The target is a peptidyl-prolyl cis-trans isomerase from Geodermatophilaceae, a type of enzyme that speeds rotation about the peptide bond preceding proline.

Target sequence: MGEKPEVPASEEPAPDELVVEDVVVGDGAEAVEGTTAEVKYVGAFYETGEEFDSSWNQGEDYTIPVPLGQGRVIPGFEQGIEGMQVGGRRVVTIPSDLGYGPSGQGPIPGDATLVFVIDLVEVVG

Its binding site combined aromatic and aliphatic residues on strands (Y41, F52, I64, P65, P67, F116) and helices (F77, Y100) with polar ones such as D53 and Q58. Target loops carrying R72 to I74 and Q105 to I108 also formed part of the surface.

The starting design was an 84-residue minibinder: NVFYYYHHSDNILFRLLFRVFEALEEVIRAFENGEISREEYKEELERLYNRLKSLYILFEPESEEEREFMQELFERIKELLARQ

The predicted pose of the binder on its target:
């Protein structure tokens, strides 16, 4: 899990529900409600694969702490992390209902379907 | 005072924003003391700006205080970059 993933474009219809796909199933601690997941990620638009955000631009050792069960990040991101084990990588496709909705956020337009590729680096708590 | 509040807050976004603030102060100090070049200074400012953008994308500010702190950091870094 030491390399930044790339997200391909897709011509398939955007899903209406959260889609979670394990690329690598980790063998370490499990990310559960009440813990904090330390993650690396790439966020991209579903249709184009164009990256809108990445933790990887901060360096290989940088992780983002995500407290689980507190509603501090979009629901799809939190739900996609729950159940991961340390060392795992998931591709999480988030319909706008579980993302930023009709309003969007910063570079993310309204009604966007998002893809996050998430590495679970550590579980704290 | 604001320093005590942000440093000891249970609010994850405040804590992460405070870490950006601390990193920014260190980068400024390093540049002013001649420890890093102007090119390195600009690169570090851009990296912190990108980190702040990521926090804005991932974490939804829930209070006016969160939004104000985040905005203050954005504005300060933008101003410093504009001078380079």
């Amino acid at each position: 899990m030491g390399e930044k993933p790339e997200v391909p474009a897709s011509e398939e219809p955007a899903p209406d529900e959260l889609v979670v796909e394990d690329v690598v199933v980790g063998d370490g601690a499990e990310a559960v409600e009440g813990t904090t997941a330390e993650v690396k990620y790439v966020g991209a638009f579903y249709e184009t694969g164009e990256e809108f955000d990445s933790s990887w631009n901060q360096g290989e050792d940088y992780t983002i702490p995500v407290p689980l069960g507190q509603g501090r990040v979009i629901p799809g991101f939190e739900q996609g992390i729950e159940g991961m084990q340390v060392g795992g990588r998931r591709v999480v496709t988030i319909p706008s209902d579980l993302g930023y909705g009709p309003s969007g956020q910063g570079p993310i337009p309204g009604d966007a379907t998002l893809v996050f590729v998430i590495d679970l680096v550590e579980v704290v708590g | 005072n604001v320093f005590y509040y942000y440093h000891h807050s249970d609010n994850i976004l405040f804590r992460l924003l405070f870490r950006v603030f601390e990193a920014l102060e260190e980068v400024i100090r390093a540049f002013e003391n001649g420890e890093i070049s102007r090119e390195e200074y600009k690169e570090e400012l851009e990296r912190l700006y990108n980190r702040l953008k990521s926090l804005y994308i991932l974490f939804e500010p829930e209070s006016e205080e969160e939004r104000e702190f985040m905005q203050e950091l954005f504005e300060r870094i933008k101003e410093l970059l504009a001078r380079q």

It met the target through helices 2, 3 and 4 and the loop after helix 3. Each trial applied changes chosen by a script to the current lead, the best design up to that point. All structures and outcomes here were computed, and none reflects a measured affinity.

## Trial 1: I12Q and R51F

In binder helix 2, I12 rested against target P65, P67 and R72. In helix 3, binder R51 hydrogen-bonded to target Q58 and lay against target Y62. With I12Q and R51F together, the design ranked far worse. No reliable pose emerged, so contacts could not explain the result. Losing either the nonpolar contact or the hydrogen bond may have mattered.

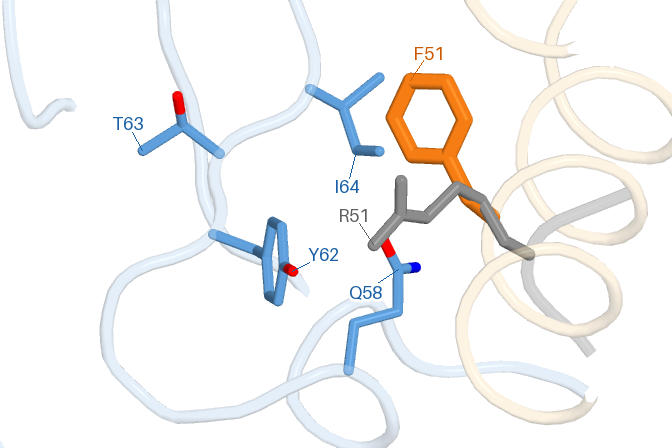
R51F beside target Q58, Y62, T63 and I64, with the old side chain gray, the new one orange and target residues blue. Dashes in these pictures mark polar contacts in a single prediction; the text follows the consensus of the predictions, so the two can differ.

## Trial 2: L16S

L16S replaced a helix 2 leucine that leaned on target P65. The predicted effect was negative. Serine only grazed the proline, binder I57 lost contact with target F52, and hydrogen bonds around target Q58 rearranged. A small polar side chain was probably a poor partner for the nonpolar proline ring.

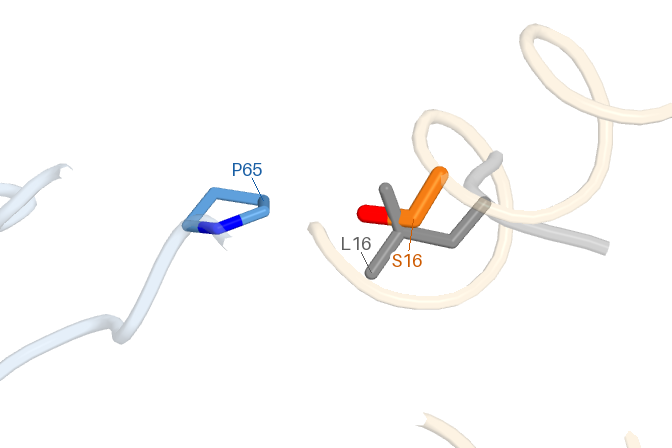
L16S next to target P65.

## Trial 3: L16F

L16F exchanged the same leucine, the partner of target P65, for an aromatic residue. This variant came out far behind in the prediction and could not be placed reliably on the target. Since phenylalanine is also hydrophobic, the position may have been sensitive to size and shape as well as polarity.

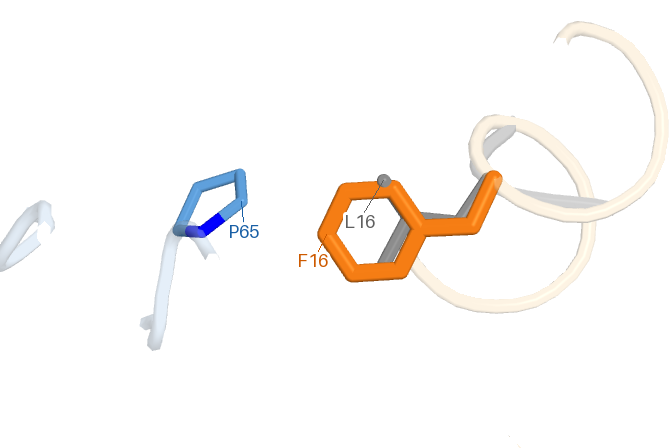
L16F next to target P65.

## Trial 4: F59Q

Binder F59, in the loop after helix 3, nestled against target I64, R72 and V73. F59Q was computed to be strongly unfavorable. Glutamine kept only the contact with target V73, suggesting that a flexible polar amide could not cover this largely nonpolar patch as the ring had.

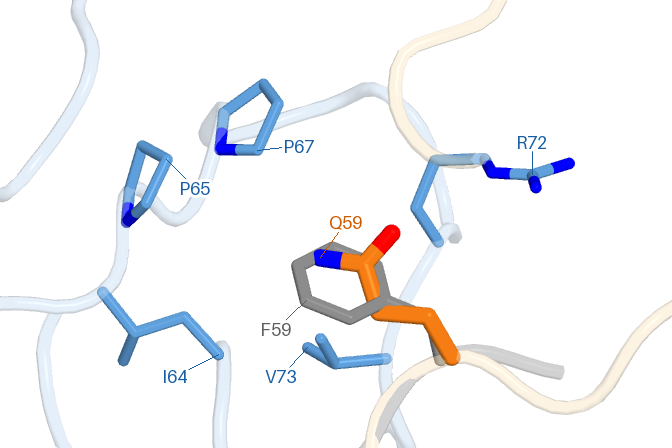
F59Q among target I64, P65, P67, R72 and V73.

## Trial 5: E60G

E60G removed a loop glutamate that only brushed target R72. The variant outperformed the starting design in silico and became the current lead. Binder G60 and F59 both gained backbone hydrogen bonds to target R72. Removing the glutamate may have let the loop settle where its main chain could reach the arginine.

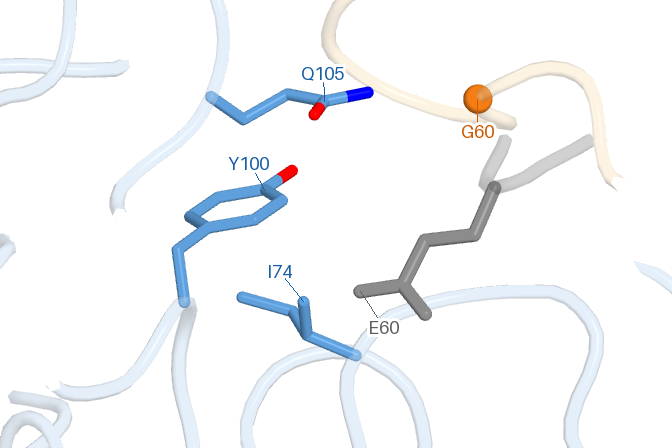
E60G with target I74, Y100 and Q105.

## Trial 6: K53F

K53F placed an aromatic ring on helix 3, where the lysine had no persistent target partner. It ranked worse than the current lead. The ring reached target D53 and P107, but binder I57 traded target D53 for I108, and binder G60 lost its hydrogen bond to target R72. Disturbances elsewhere apparently outweighed the added contact.

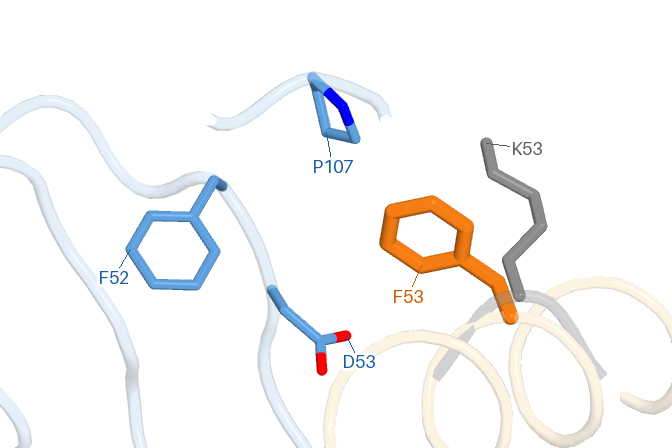
K53F near target F52, D53 and P107.

## Trial 7: S54N and E72A

S54N altered a helix 3 serine that hydrogen-bonded to target D53, while E72A trimmed a helix 4 glutamate with no lasting target contact. The pair came out about level in the prediction and was not kept. Binder N54 bonded instead to target N57 and the backbone of target S54, and binder A72 stayed unengaged. The new polar contacts may simply have compensated for the old.

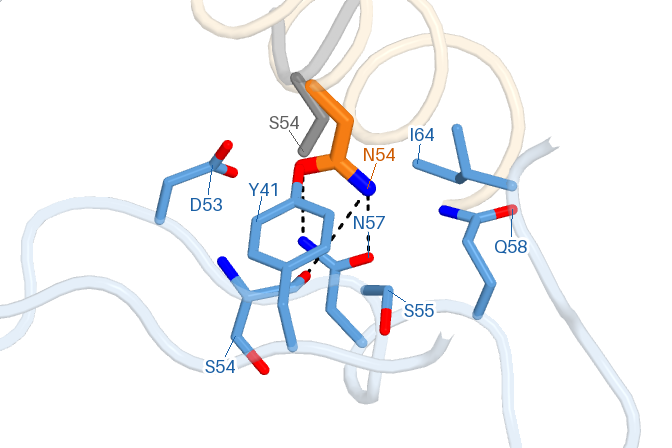
Binder change S54N with nearby target residues, including Y41, D53, S54 and N57.

## Trial 8: I57L and G60I

Binder I57, in helix 3, touched target F52, D53 and P107 and made a backbone hydrogen bond to target Y100. Binder G60 bonded through its backbone to target R72. The combination of I57L and G60I came out ahead in the prediction and became the current lead.

Binder L57 retained the old contacts and added target Q105. Binder I60 lay against target R72 and V73 and added a backbone-to-backbone bond with that arginine. New hydrogen bonds also joined binder N11, S54 and L58 to target R72, Y41 and I74, respectively, although binder L58 left target I64 and binder F59 lost its bond to target R72. The segment seemed to seat more snugly, but neither change could be credited alone.

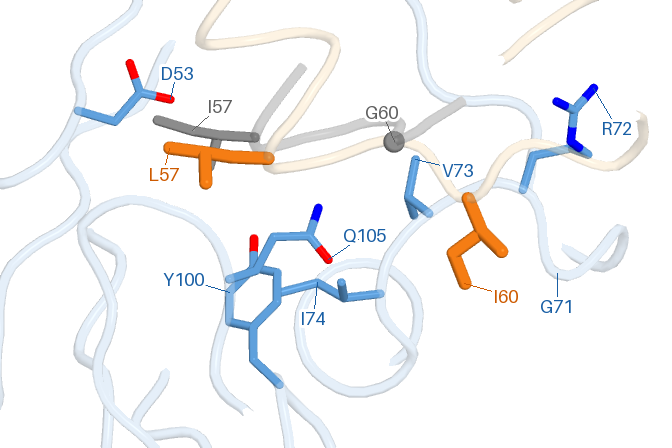
I57L and G60I with target residues including D53, R72, V73, I74, Y100 and Q105.

## Trial 9: E62A

E62A removed a loop glutamate that lay alongside target R72 and formed a salt bridge with it. The predicted effect was neutral, and the current lead stayed. Alanine scarcely reached the arginine, and binder F59 lost touch with it too. The bridge may have been worth little, as is common for ion pairs that compete with water.

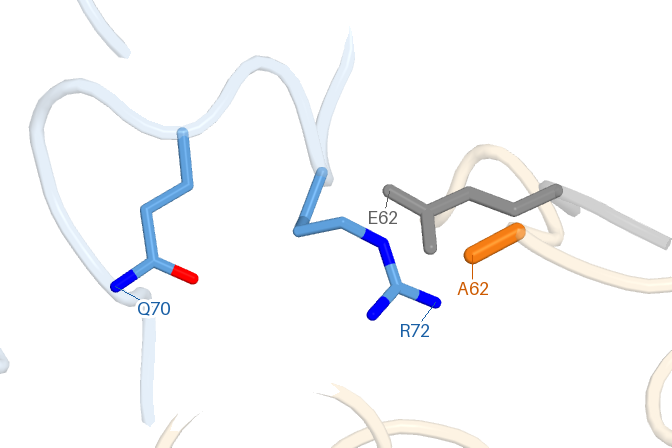
E62A near target Q70 and R72.

## Trial 10: I12M

I12M put an unbranched nonpolar chain where isoleucine met target P65, P67 and R72. It ranked on a par with the current lead and was not adopted. Methionine kept the prolines but lost the arginine, while binder Y56 gained a hydrogen bond to the backbone of target G106. Covering the prolines was plausibly this position's main role.

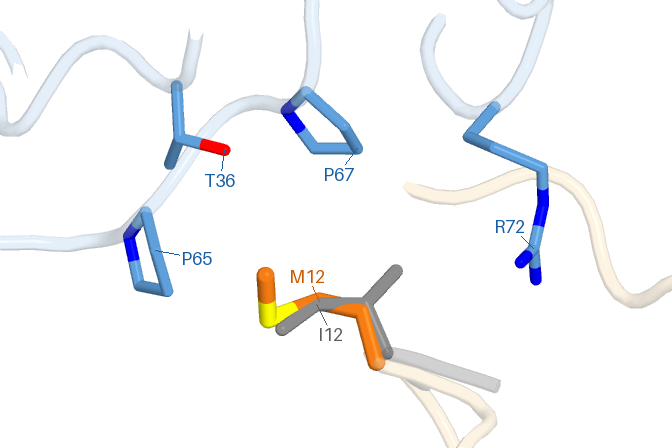
I12M with target T36, P65, P67 and R72.

## Trial 11: L16T and N50G

L16T replaced the leucine against target P65, and N50G replaced a helix 3 asparagine that skimmed target N57 and Q58. The variant underperformed in silico. Threonine still touched the proline and glycine made a backbone bond to target Q58, but other bonds to that glutamine shifted, and binder F59 lost target I64. Poorer nonpolar coverage or a helix loosened by glycine could each have contributed.

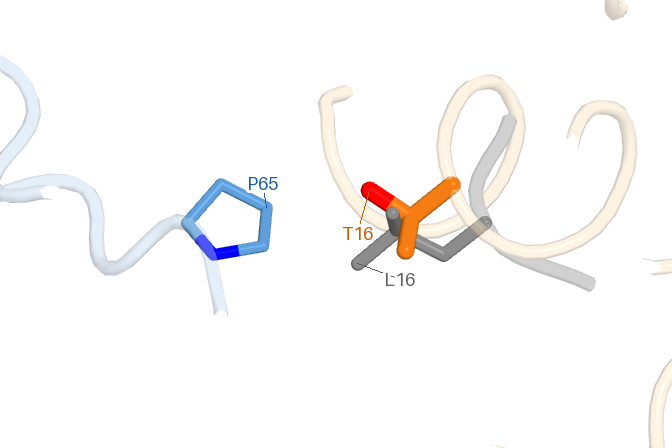
L16T beside target P65.

## Trial 12: L58I

Binder L58, at the end of helix 3, sat among target Y41, F77 and F116, its backbone bonded to that of target I74. L58I was computed to be roughly neutral and was not retained. Isoleucine preserved these contacts and added target V73, while binder N11 lost its bond to target R72. The aromatic pocket seemed to accept either aliphatic shape.

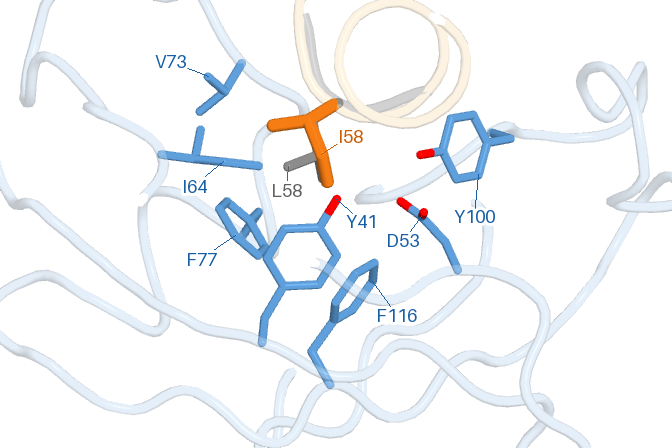
L58I amid target residues including Y41, V73, F77 and F116.

## Trial 13: E72A

E72A now appeared alone, at the helix 4 position that lacked a regular target partner. The ranking was essentially unchanged, and the current lead stood. Alanine found no partner either, consistent with a position outside the interface.

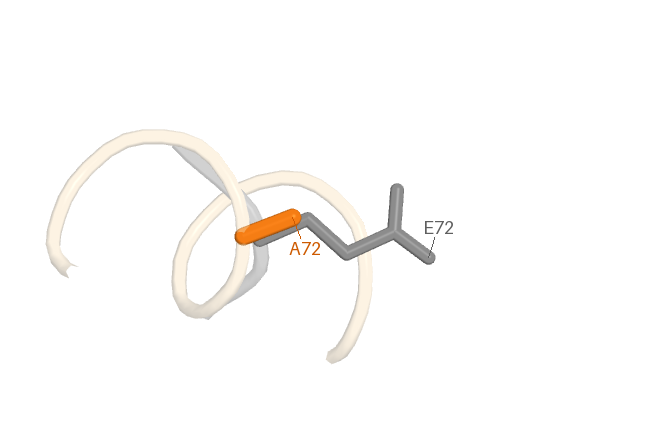
E72A, with no target residue near enough to draw.

## Trial 14: L16F and F59K

L16F altered the leucine touching target P65, and F59K put a charge in place of the ring against target I64, R72 and V73. The predicted effect was strongly negative, with no trustworthy pose to inspect. L16F alone had done similar damage in trial 3, so the lysine's own effect remained unknown.

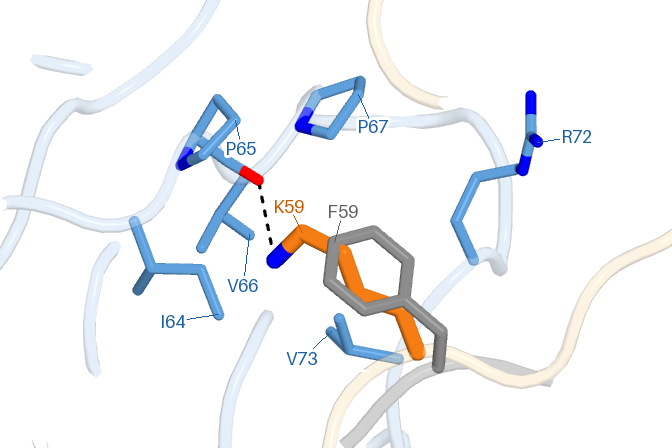
F59K with target I64, P65, V66, P67, R72 and V73.

## Trial 15: K53F

K53F returned in a design where the lysine now hydrogen-bonded to the backbone of target F52. It roughly matched the current lead in silico and was not carried forward. The ring touched target P107, and binder Y56 gained a bond to the backbone of target G106. Unlike in trial 6, binder position 60 kept its bonding to target R72, which may explain the milder result.

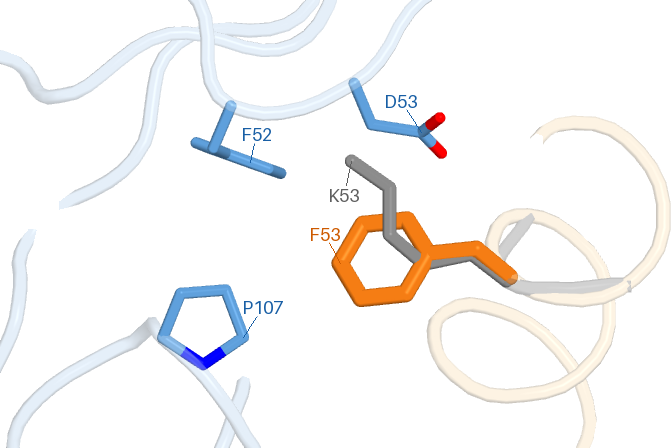
K53F alongside target F52, D53 and P107.

## Trial 16: E62D

E62D shortened the acidic loop side chain paired with target R72. The variant came out about even in the prediction, leaving the current lead in place. Aspartate preserved the salt bridge, though binder N11 lost its bond to the arginine. Together with E62A, this suggested a tolerant position.

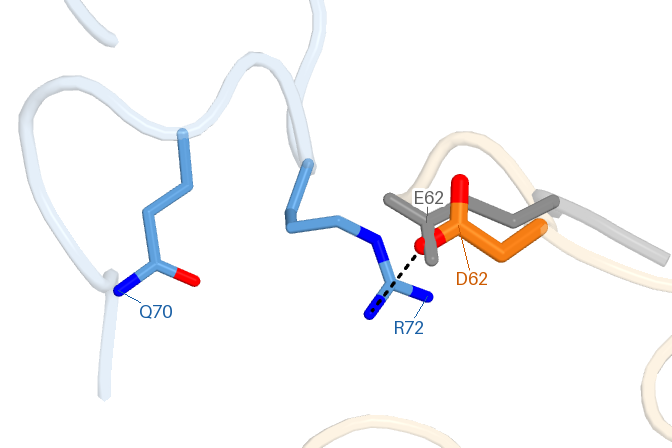
E62D near target Q70 and R72.

## Trial 17: L58R and E62I

L58R introduced a charge where leucine met target Y41, F77 and F116, and E62I replaced the glutamate bridging to target R72. The pair was computed to be unfavorable. Binder R58 still touched the rings and gained a salt bridge to target D53 and a hydrogen bond to target Y100, but lost the backbone bond to target I74. Binder I62 touched target R72 without a bridge. Given the earlier tolerance at binder position 62, a charge in the aromatic pocket was the likelier cause, though it was never tested alone.

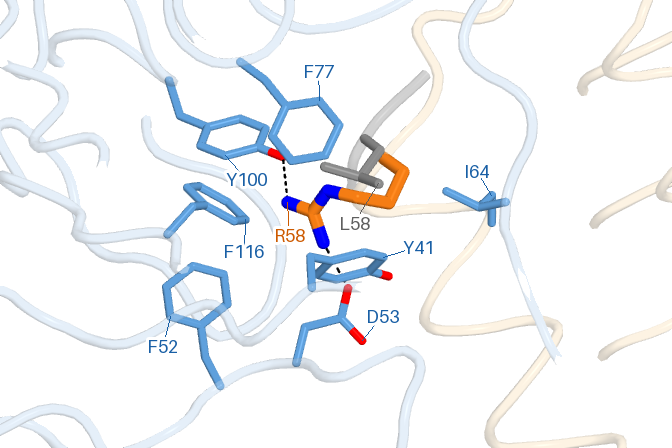
L58R among target residues including Y41, D53, F77, Y100 and F116.

## The final design

The overall best was the design from trial 8, which ranked far better than the start. It carried I57L and an isoleucine at position 60, reached through E60G and then G60I.

Final sequence: NVFYYYHHSDNILFRLLFRVFEALEEVIRAFENGEISREEYKEELERLYNRLKSLYLLFIPESEEEREFMQELFERIKELLARQ

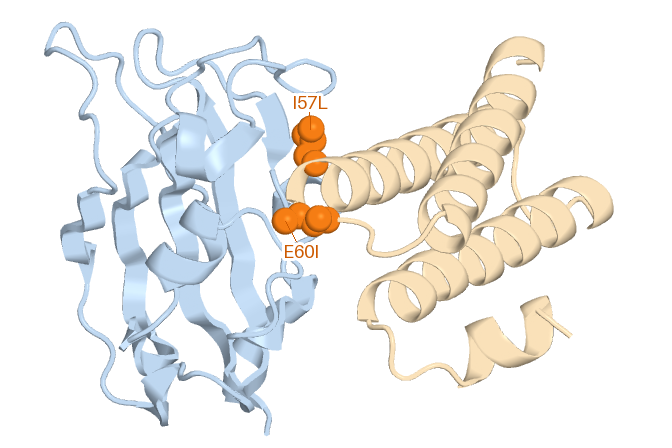
The final complex, with the target pale blue, the binder pale orange and side chains that differ from the start as orange spheres.

## What the target wants from a binder

The predictions favored an interface centered on binder positions 57 to 60. That meant leucine at 57 against target F52 and P107, leucine or isoleucine at 58 among target Y41, F77 and F116, and phenylalanine at 59 against target I64, R72 and V73. At binder position 60, they favored backbone bonding to target R72, with isoleucine, tested together with L57, faring best.

In binder helix 2, they favored nonpolar cover for the target's prolines: isoleucine or methionine at 12 and leucine at 16. Binder R47 and R51 supplied hydrogen bonds to target Q58, though their individual worth was not isolated. Binder positions 54, 62 and 72 appeared tolerant, while phenylalanine at 53 was neutral at best.

The predictions argued against small polar or bulky aromatic residues at binder position 16, a polar replacement at 59, the pairing of I12Q with R51F, and probably a charge at 58, even one that makes new polar contacts.